# Fitting a minibinder to a thioesterase active site

A tyrosine at the end of a β-strand marks this site, offering a binder both backbone hydrogen bonds and an aromatic ring to lean on. The target is the active site of a 4-hydroxybenzoyl-CoA thioesterase family protein from Pseudomonadota.

Target sequence: MDANATVVTPIRVRGYHLDGYGHVNNARYLEFLEEGRWDYFDRHPDLAEVVRRERLGFVVVNLNLDYRRPAVAGDDLEVVTSIAEIGTRRMRIRQRIRHAVSGRAVADADLTFLLMDFSTQRAVTIEGEVRDRLAALVVAS

Starting minibinder, 78 residues: SDDGLRKRVTVTVEGAESDVDDAEGFRIAKVTLVLDIIDPRSTDDTILRSRTASVTVRRREPMENFDAIAVALVNQVQ

Predicted complex (target, then binder):
């Protein structure tokens, strides 16, 4: 298993994240998850290079998000991102948001992706070098 | 949540894999978001209520920005 297979992305909650009740707005958690996925690519430039060179892109086709605990301004959160499994045409990503100090769960997400070929604009089989690099990063369970 | 309520969001994209275009060459995808409110006392995640929103995306290029669409749909139903 690659030592960098799990990426932890810090997020500090700010006042502009909050709803009128003083809790992070539900939609902001989606944005925190997105930030974690961008950070994942930033931390794996060799994977990002293969994806770019082969004119590929990841397309989200399903997201399941469970909100566990609210967060408030000043909270330090962590978005934990890892690849859960790789099928023939689909890849599943696991994301977890937690309080940085206590480790308490804030939100849990599972996402399903297709791999798209920009040249043909069609979904493709996950194979070859891109599959090899993704497989090296899988964190089971 | 202010009373221990749990929430679940499920987003599904239909037509992301489809090669079928409309007559003008656009690809059609439907993004559906379901927001469930979960009974905090339930051990099997009993749903107290659900709200649903969807949008049809008509595009010539691969997948529109999924994250922005999902954010908009959450704001619509919450």
């Amino acid at each position: 298993m690659d030592a960098n297979a799990t990426v932890v992305t810090p997020i500090r909650v700010r006042g502009y994240h909050l709803d009128g009740y003083g809790h992070v707005n539900n939609a902001r958690y989606l944005e925190f998850l997105e930030e974690g996925r961008w950070d994942y690519f930033d931390r794996h430039p060799d994977l990002a290079e293969v994806v770019r060179r082969e004119r590929l892109g990841f397309v989200v086709v399903n997201l399941n998000l469970d909100y566990r605990r609210p967060a408030v301004a000043g909270d330090d959160l962590e978005v934990v991102t890892s690849i859960a499994e790789i099928g023939t045409r689909r890849m599943r990503i696991r994301q977890r948001i937690r309080h940085a100090v206590s480790g308490r769960a804030v939100a849990d997400a599972d996402l399903t992706f297709l791999l798209m070929d920009f040249s043909t604009q069609r979904a493709v089989t996950i194979e070859g070098e891109v599959r090899d690099r993704l497989a090296a990063l899988v964190v089971a369970s | 949540s202010d009373d221990g309520l749990r929430k679940r969001v499920t987003v599904t994209v239909e037509g992301a894999e489809s090669d079928v275009d409309d007559a003008e060459g656009f690809r059609i995808a439907k993004v559906t978001l379901v927001l469930d409110i979960i009974d905090p006392r339930s051990t099997d995640d009993t749903i107290l209520r659900s709200r649903t929103a969807s949008v049809t995306v008509r595009r010539r290029e691969p997948m529109e920005n999924f994250d922005a669409i999902a954010v908009a749909l959450v704001n619509q139903v919450q």

The binder's first strand pairs with the target strand from Val61 to that tyrosine, Tyr67, while its helix lies across the neighbouring surface. All structures and binding outcomes here are computed, and none has been measured.

## Trial 1: V74N

Can a polar amide replace valine in the binder's helix? This variant is predicted to bind more weakly, so the starting design stays. Val74 rests against target Asn26, Ala27 and Leu30. Asn74 hydrogen-bonds to target Tyr67 but leaves Asn26, and binder Gln78 loses its bond to target Asn25. The new bond probably cannot repay the cost of burying an amide.

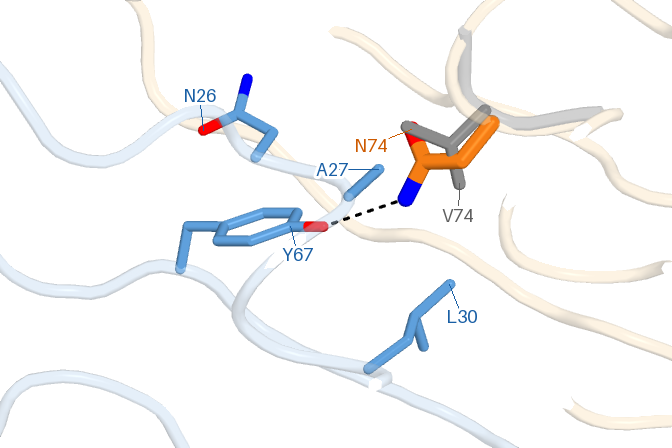
V74N, with the old side chain gray, the new one orange, and target Asn26, Ala27, Leu30 and Tyr67 blue. Dashes in these pictures mark polar contacts in a single prediction; the description keeps to bonds found in a majority of the models.

## Trial 2: M63F

What does an aromatic ring do earlier in the helix? Predicted binding is about the same, and Met63 stays. The methionine only grazes target Val59. Phenylalanine also brushes target Met116 and Phe118, apparently too lightly to matter.

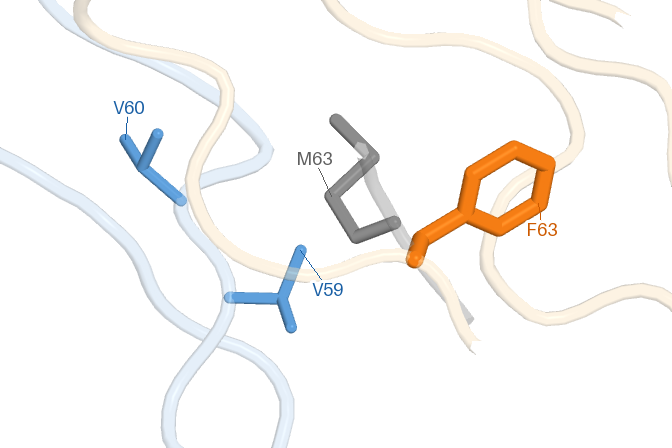
M63F beside target Val59 and Val60.

## Trial 3: E61K

Does reversing a charge on the helix matter? The modelled interface is essentially unchanged, so Glu61 remains. Both side chains merely skim target Gln121, and neither has a charged partner on the target.

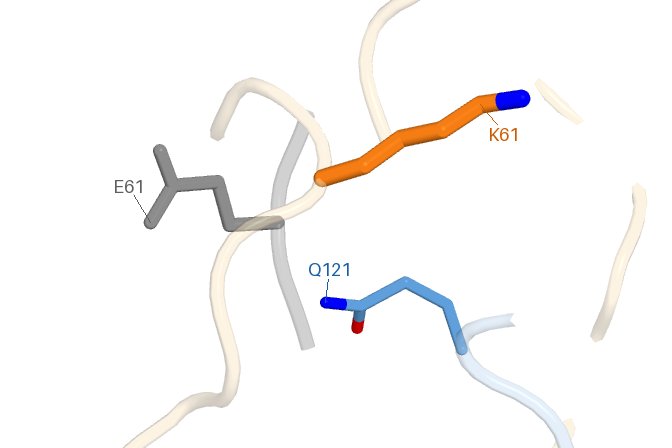
E61K near target Gln121.

## Trial 4: D21R

What about reversing a charge in a binder loop? This change is expected to enhance affinity and is carried forward. Asp21 has no lasting target contact, whereas the longer arginine hydrogen-bonds to target Gln121. Binder Glu64 also settles against target Phe118, and both contacts may contribute.

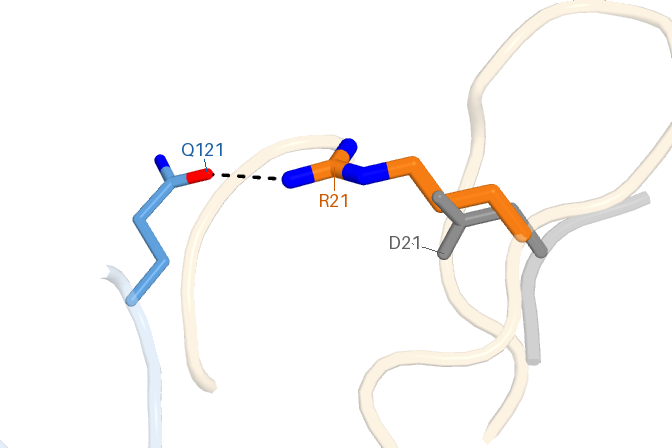
D21R with target Gln121.

## Trial 5: F66L

Can leucine stand in for the helix's phenylalanine? The modelled interface deteriorates, and Phe66 stays. Its ring spans target Val60 and Leu63, while leucine reaches only Val60. Being hydrophobic seems insufficient without the shape to cover both.

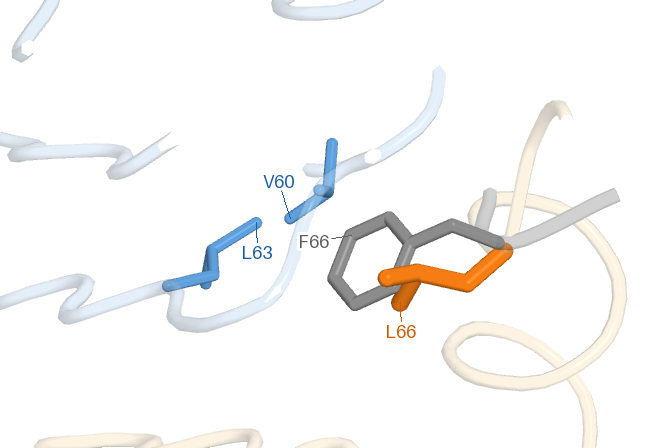
F66L beside target Val60 and Leu63.

## Trial 6: T10Y

How does tyrosine fare in the binder's pairing strand? The variant is predicted to bind far more weakly and is set aside. Thr10 hydrogen-bonds to target Asn64. With tyrosine, the binder cannot be placed reliably, so crowding by the ring is only a guess.

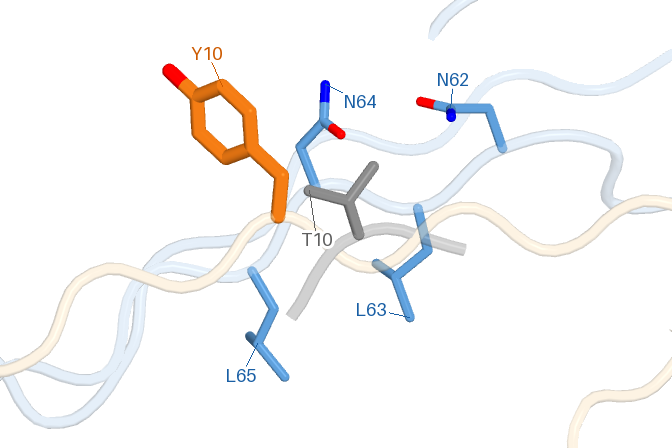
T10Y with target Asn62, Leu63, Asn64 and Leu65.

## Trial 7: V9T/E17A

What if the strand gains a hydroxyl while a loop loses a charge? Expected affinity hardly moves, and neither change is kept. Thr9 preserves valine's backbone pairing with target Leu65 and its contact with Tyr67, adding a hydrogen bond to that tyrosine. Ala17 gives up glutamate's salt bridge to target Arg90 and most of its contact with Leu114. These effects may cancel, or each may be small.

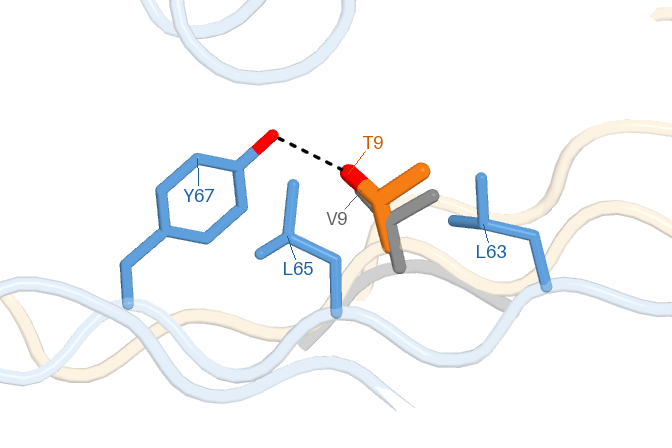
V9T with target Leu63, Leu65 and Tyr67.

## Trial 8: E17D/D19E

Do the lengths of these acidic loop residues matter? The pair is predicted to bind about as tightly as the best design so far, which stands. Binder Asp17 still touches target Leu114 but loses the Arg90 salt bridge. Binder Glu19 keeps aspartate's salt bridge to target Arg122. The link to Arg90 again looks dispensable.

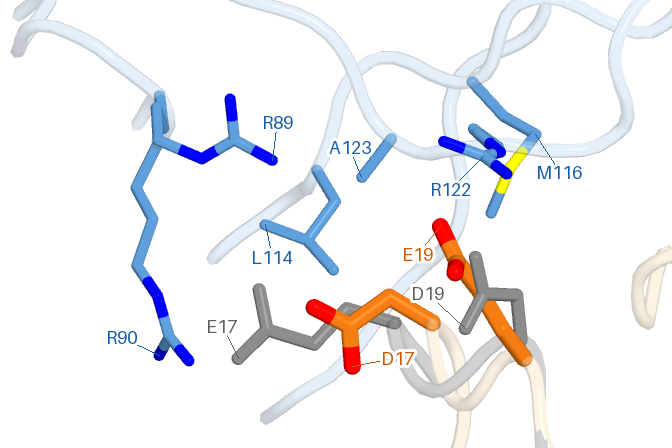
E17D/D19E near target Arg90, Leu114 and Arg122.

## Trial 9: E17I/P62S

What follows from isoleucine in the loop and serine in place of the helix's proline? The design is predicted to bind more tightly, and both changes are carried forward.

Neither new residue makes much contact. Ile17 loses the bridge to target Arg90 and only grazes Leu114 and Ala123, while Ser62 abandons proline's contacts with target Met116, Phe118 and Gln121. However, binder Met63 now nestles against target Val59 and Phe118, and binder Arg59 bonds to the backbone of target Gln121 as binder Arg21 and Arg27 release that residue. Removing proline may let the helix resettle, but neither change can be credited alone.

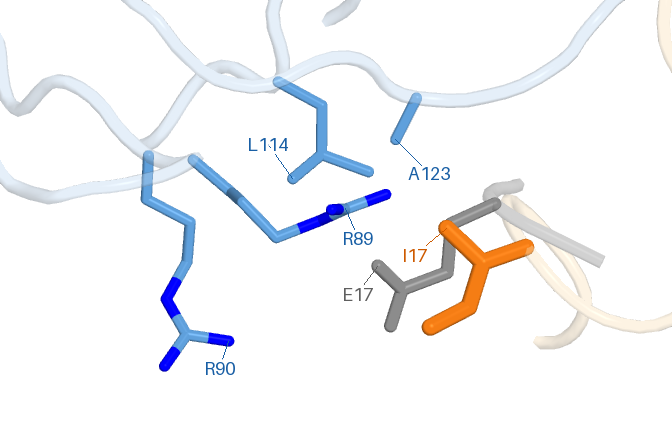
E17I with target Arg89, Arg90, Leu114 and Ala123.

## Trial 10: F66L

How does leucine fare at position 66 in this new setting? It is expected to reduce affinity sharply, so Phe66 remains. Contact with target Leu63 disappears again. The recently gained contacts of binder Arg59 with target Gln121 and binder Met63 with target Phe118 also go, which may explain the larger penalty.

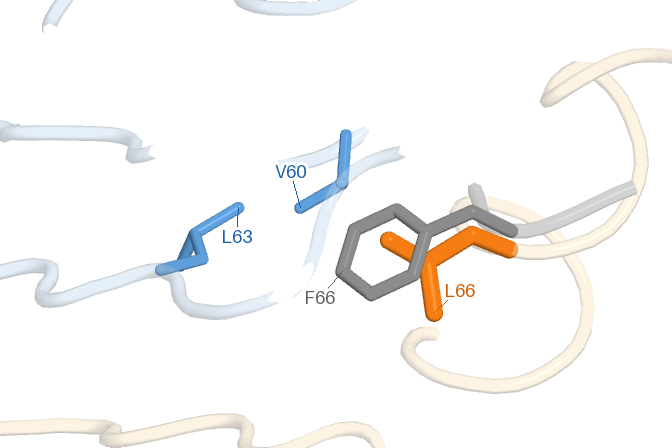
F66L with target Val60 and Leu63.

## Trial 11: D3S

What does serine do in the binder's N-terminal loop? The modelled interface holds level, and Asp3 stays. Aspartate hydrogen-bonds to target His23. Serine keeps that bond, rests against the histidine and also bonds to target Asp19. Extra contacts may be worth little near a potentially mobile chain end.

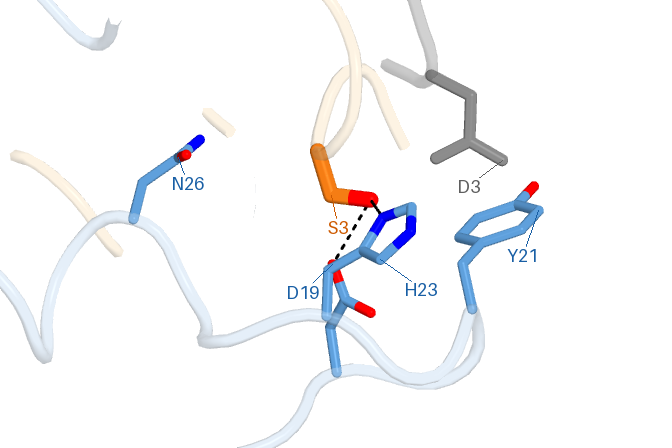
D3S, with the old binder laid onto the new pose, near target Asp19, Tyr21, His23 and Asn26.

## Trial 12: V11F

How does the pairing strand respond to a larger hydrophobic residue? Much weaker binding is predicted, and Val11 is retained. Phenylalanine keeps valine's backbone bond and packing with target Leu63, but binder Phe66 loses both target Val60 and Leu63, meeting Val59 instead. The two rings probably compete for space.

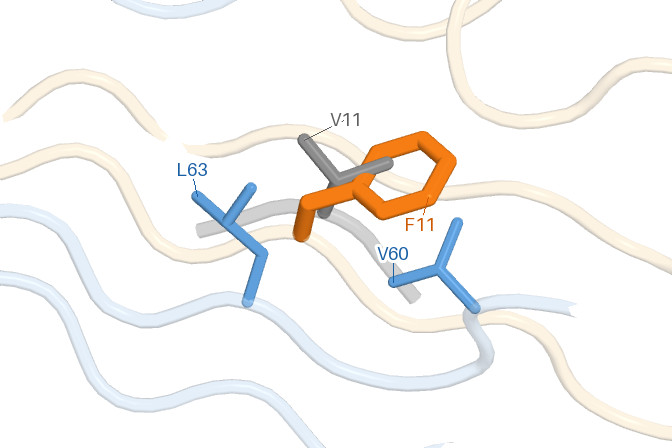
V11F beside target Val60 and Leu63.

## Trial 13: D3S/R59L

What if the loop serine comes with a leucine in the helix? Predicted affinity is similar, and neither is adopted. Ser3 again bonds to target Asp19 as well as His23. Leu59 trades arginine's bond to the target Gln121 backbone for contact with Met116. Binder Arg27 takes over that bond, perhaps compensating.

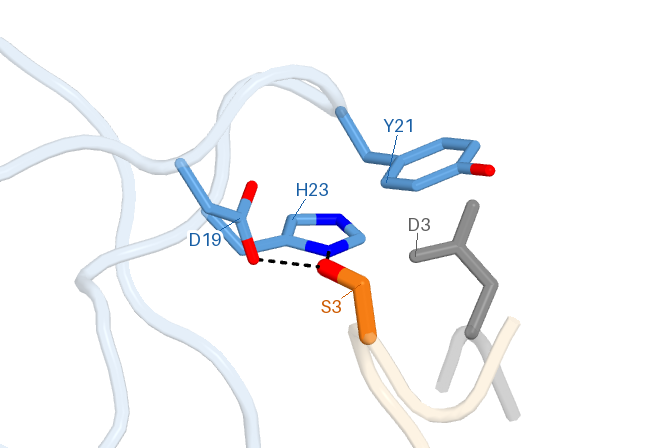
D3S, with the old binder overlaid on the new pose, beside target Asp19, Tyr21 and His23.

## Trial 14: F66W

Does a larger aromatic ring suit helix position 66? The modelled interface deteriorates greatly, and the change is dropped. Despite its size, tryptophan keeps target Val60 but loses Leu63, and binder Arg59 releases target Gln121. Fit appears to matter more than bulk.

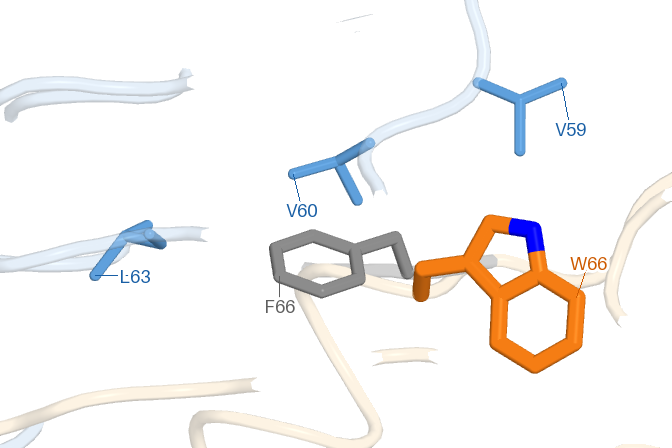
F66W with target Val59, Val60 and Leu63.

## Trial 15: F66M

Could a flexible side chain serve there? With methionine, the design is predicted to bind far more weakly, so Phe66 stays. Like leucine and tryptophan, it touches target Val60 and misses Leu63. That shared loss suggests that spanning both is what makes phenylalanine valuable.

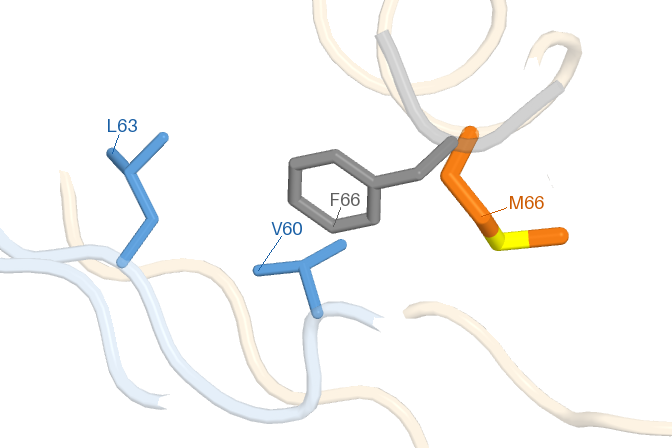
F66M beside target Val60 and Leu63.

## Trial 16: R60I/A70G

What happens when the helix swaps an arginine for isoleucine and an alanine for glycine? Little shift in affinity is expected, and the best design so far stands. Ile60 loses arginine's bond to the backbone of target Phe118 and finds no steady partner. Gly70, like alanine, only skims target Leu30. Neither original side chain seems essential.

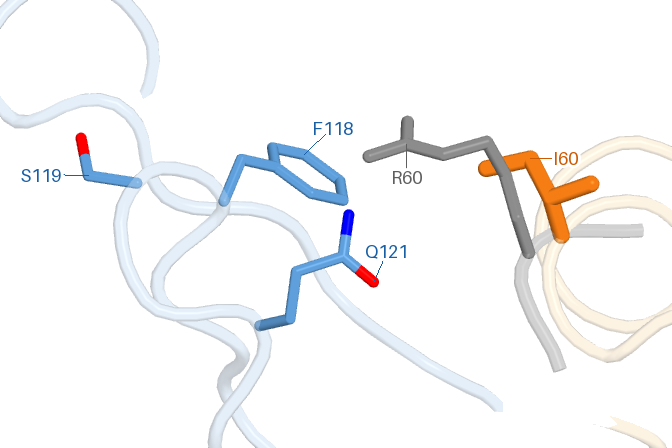
R60I near target Phe118, Ser119 and Gln121.

## Trial 17: V11T

Can threonine, so similar in shape, replace valine at strand position 11? The change is expected to reduce affinity greatly and is not kept. Backbone pairing with target Leu63 survives, but the packing against it vanishes, and binder Met63 leaves target Val59. Together with V11F, this suggests a need for a side chain both compact and nonpolar.

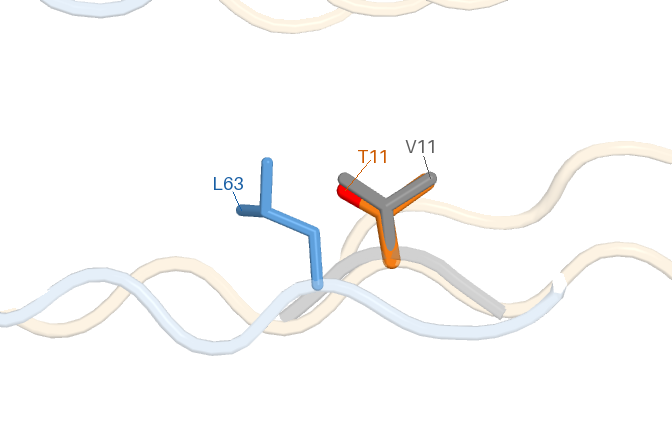
V11T beside target Leu63.

## The resulting design: E17I/D21R/P62S

The best design overall comes from trial 9 and is predicted to bind far more tightly than the start, with a confidently modelled interface.

Final sequence: SDDGLRKRVTVTVEGAISDVRDAEGFRIAKVTLVLDIIDPRSTDDTILRSRTASVTVRRRESMENFDAIAVALVNQVQ

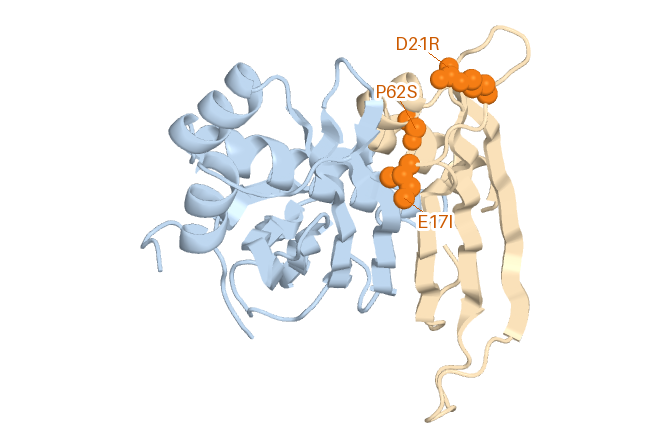
The final complex, with the target pale blue, the binder pale orange, and the side chains changed by E17I/D21R/P62S as orange spheres.

## What this target wants from a binder

The predictions favor a binder strand whose Lys7, Val9, Val11 and Val13 pair with the backbones of target Tyr67, Leu65, Leu63 and Val61. Within that strand, a small polar Thr10 suits target Asn64.

The hydrophobic centre appears to be target Leu63, met by the binder's compact Val11 and by Phe66, which also reaches target Val60. Along the binder helix, nonpolar Met63 covers target Val59, Met116 and Phe118, while binder Val71 and Val74 lie around target Leu30. Polar contacts flank this packing, with binder Asp67 bridging to target Arg37 and binder Gln78 bonding to target Asn25 and Asn26.

At the edge, the predictions favor Arg21, although its hydrogen bond does not persist, and Ile17 together with Ser62. Other peripheral changes make little predicted difference. The models argue against tyrosine at binder position 10, bulk or polarity at 11, asparagine at 74, and leucine, methionine or tryptophan at 66.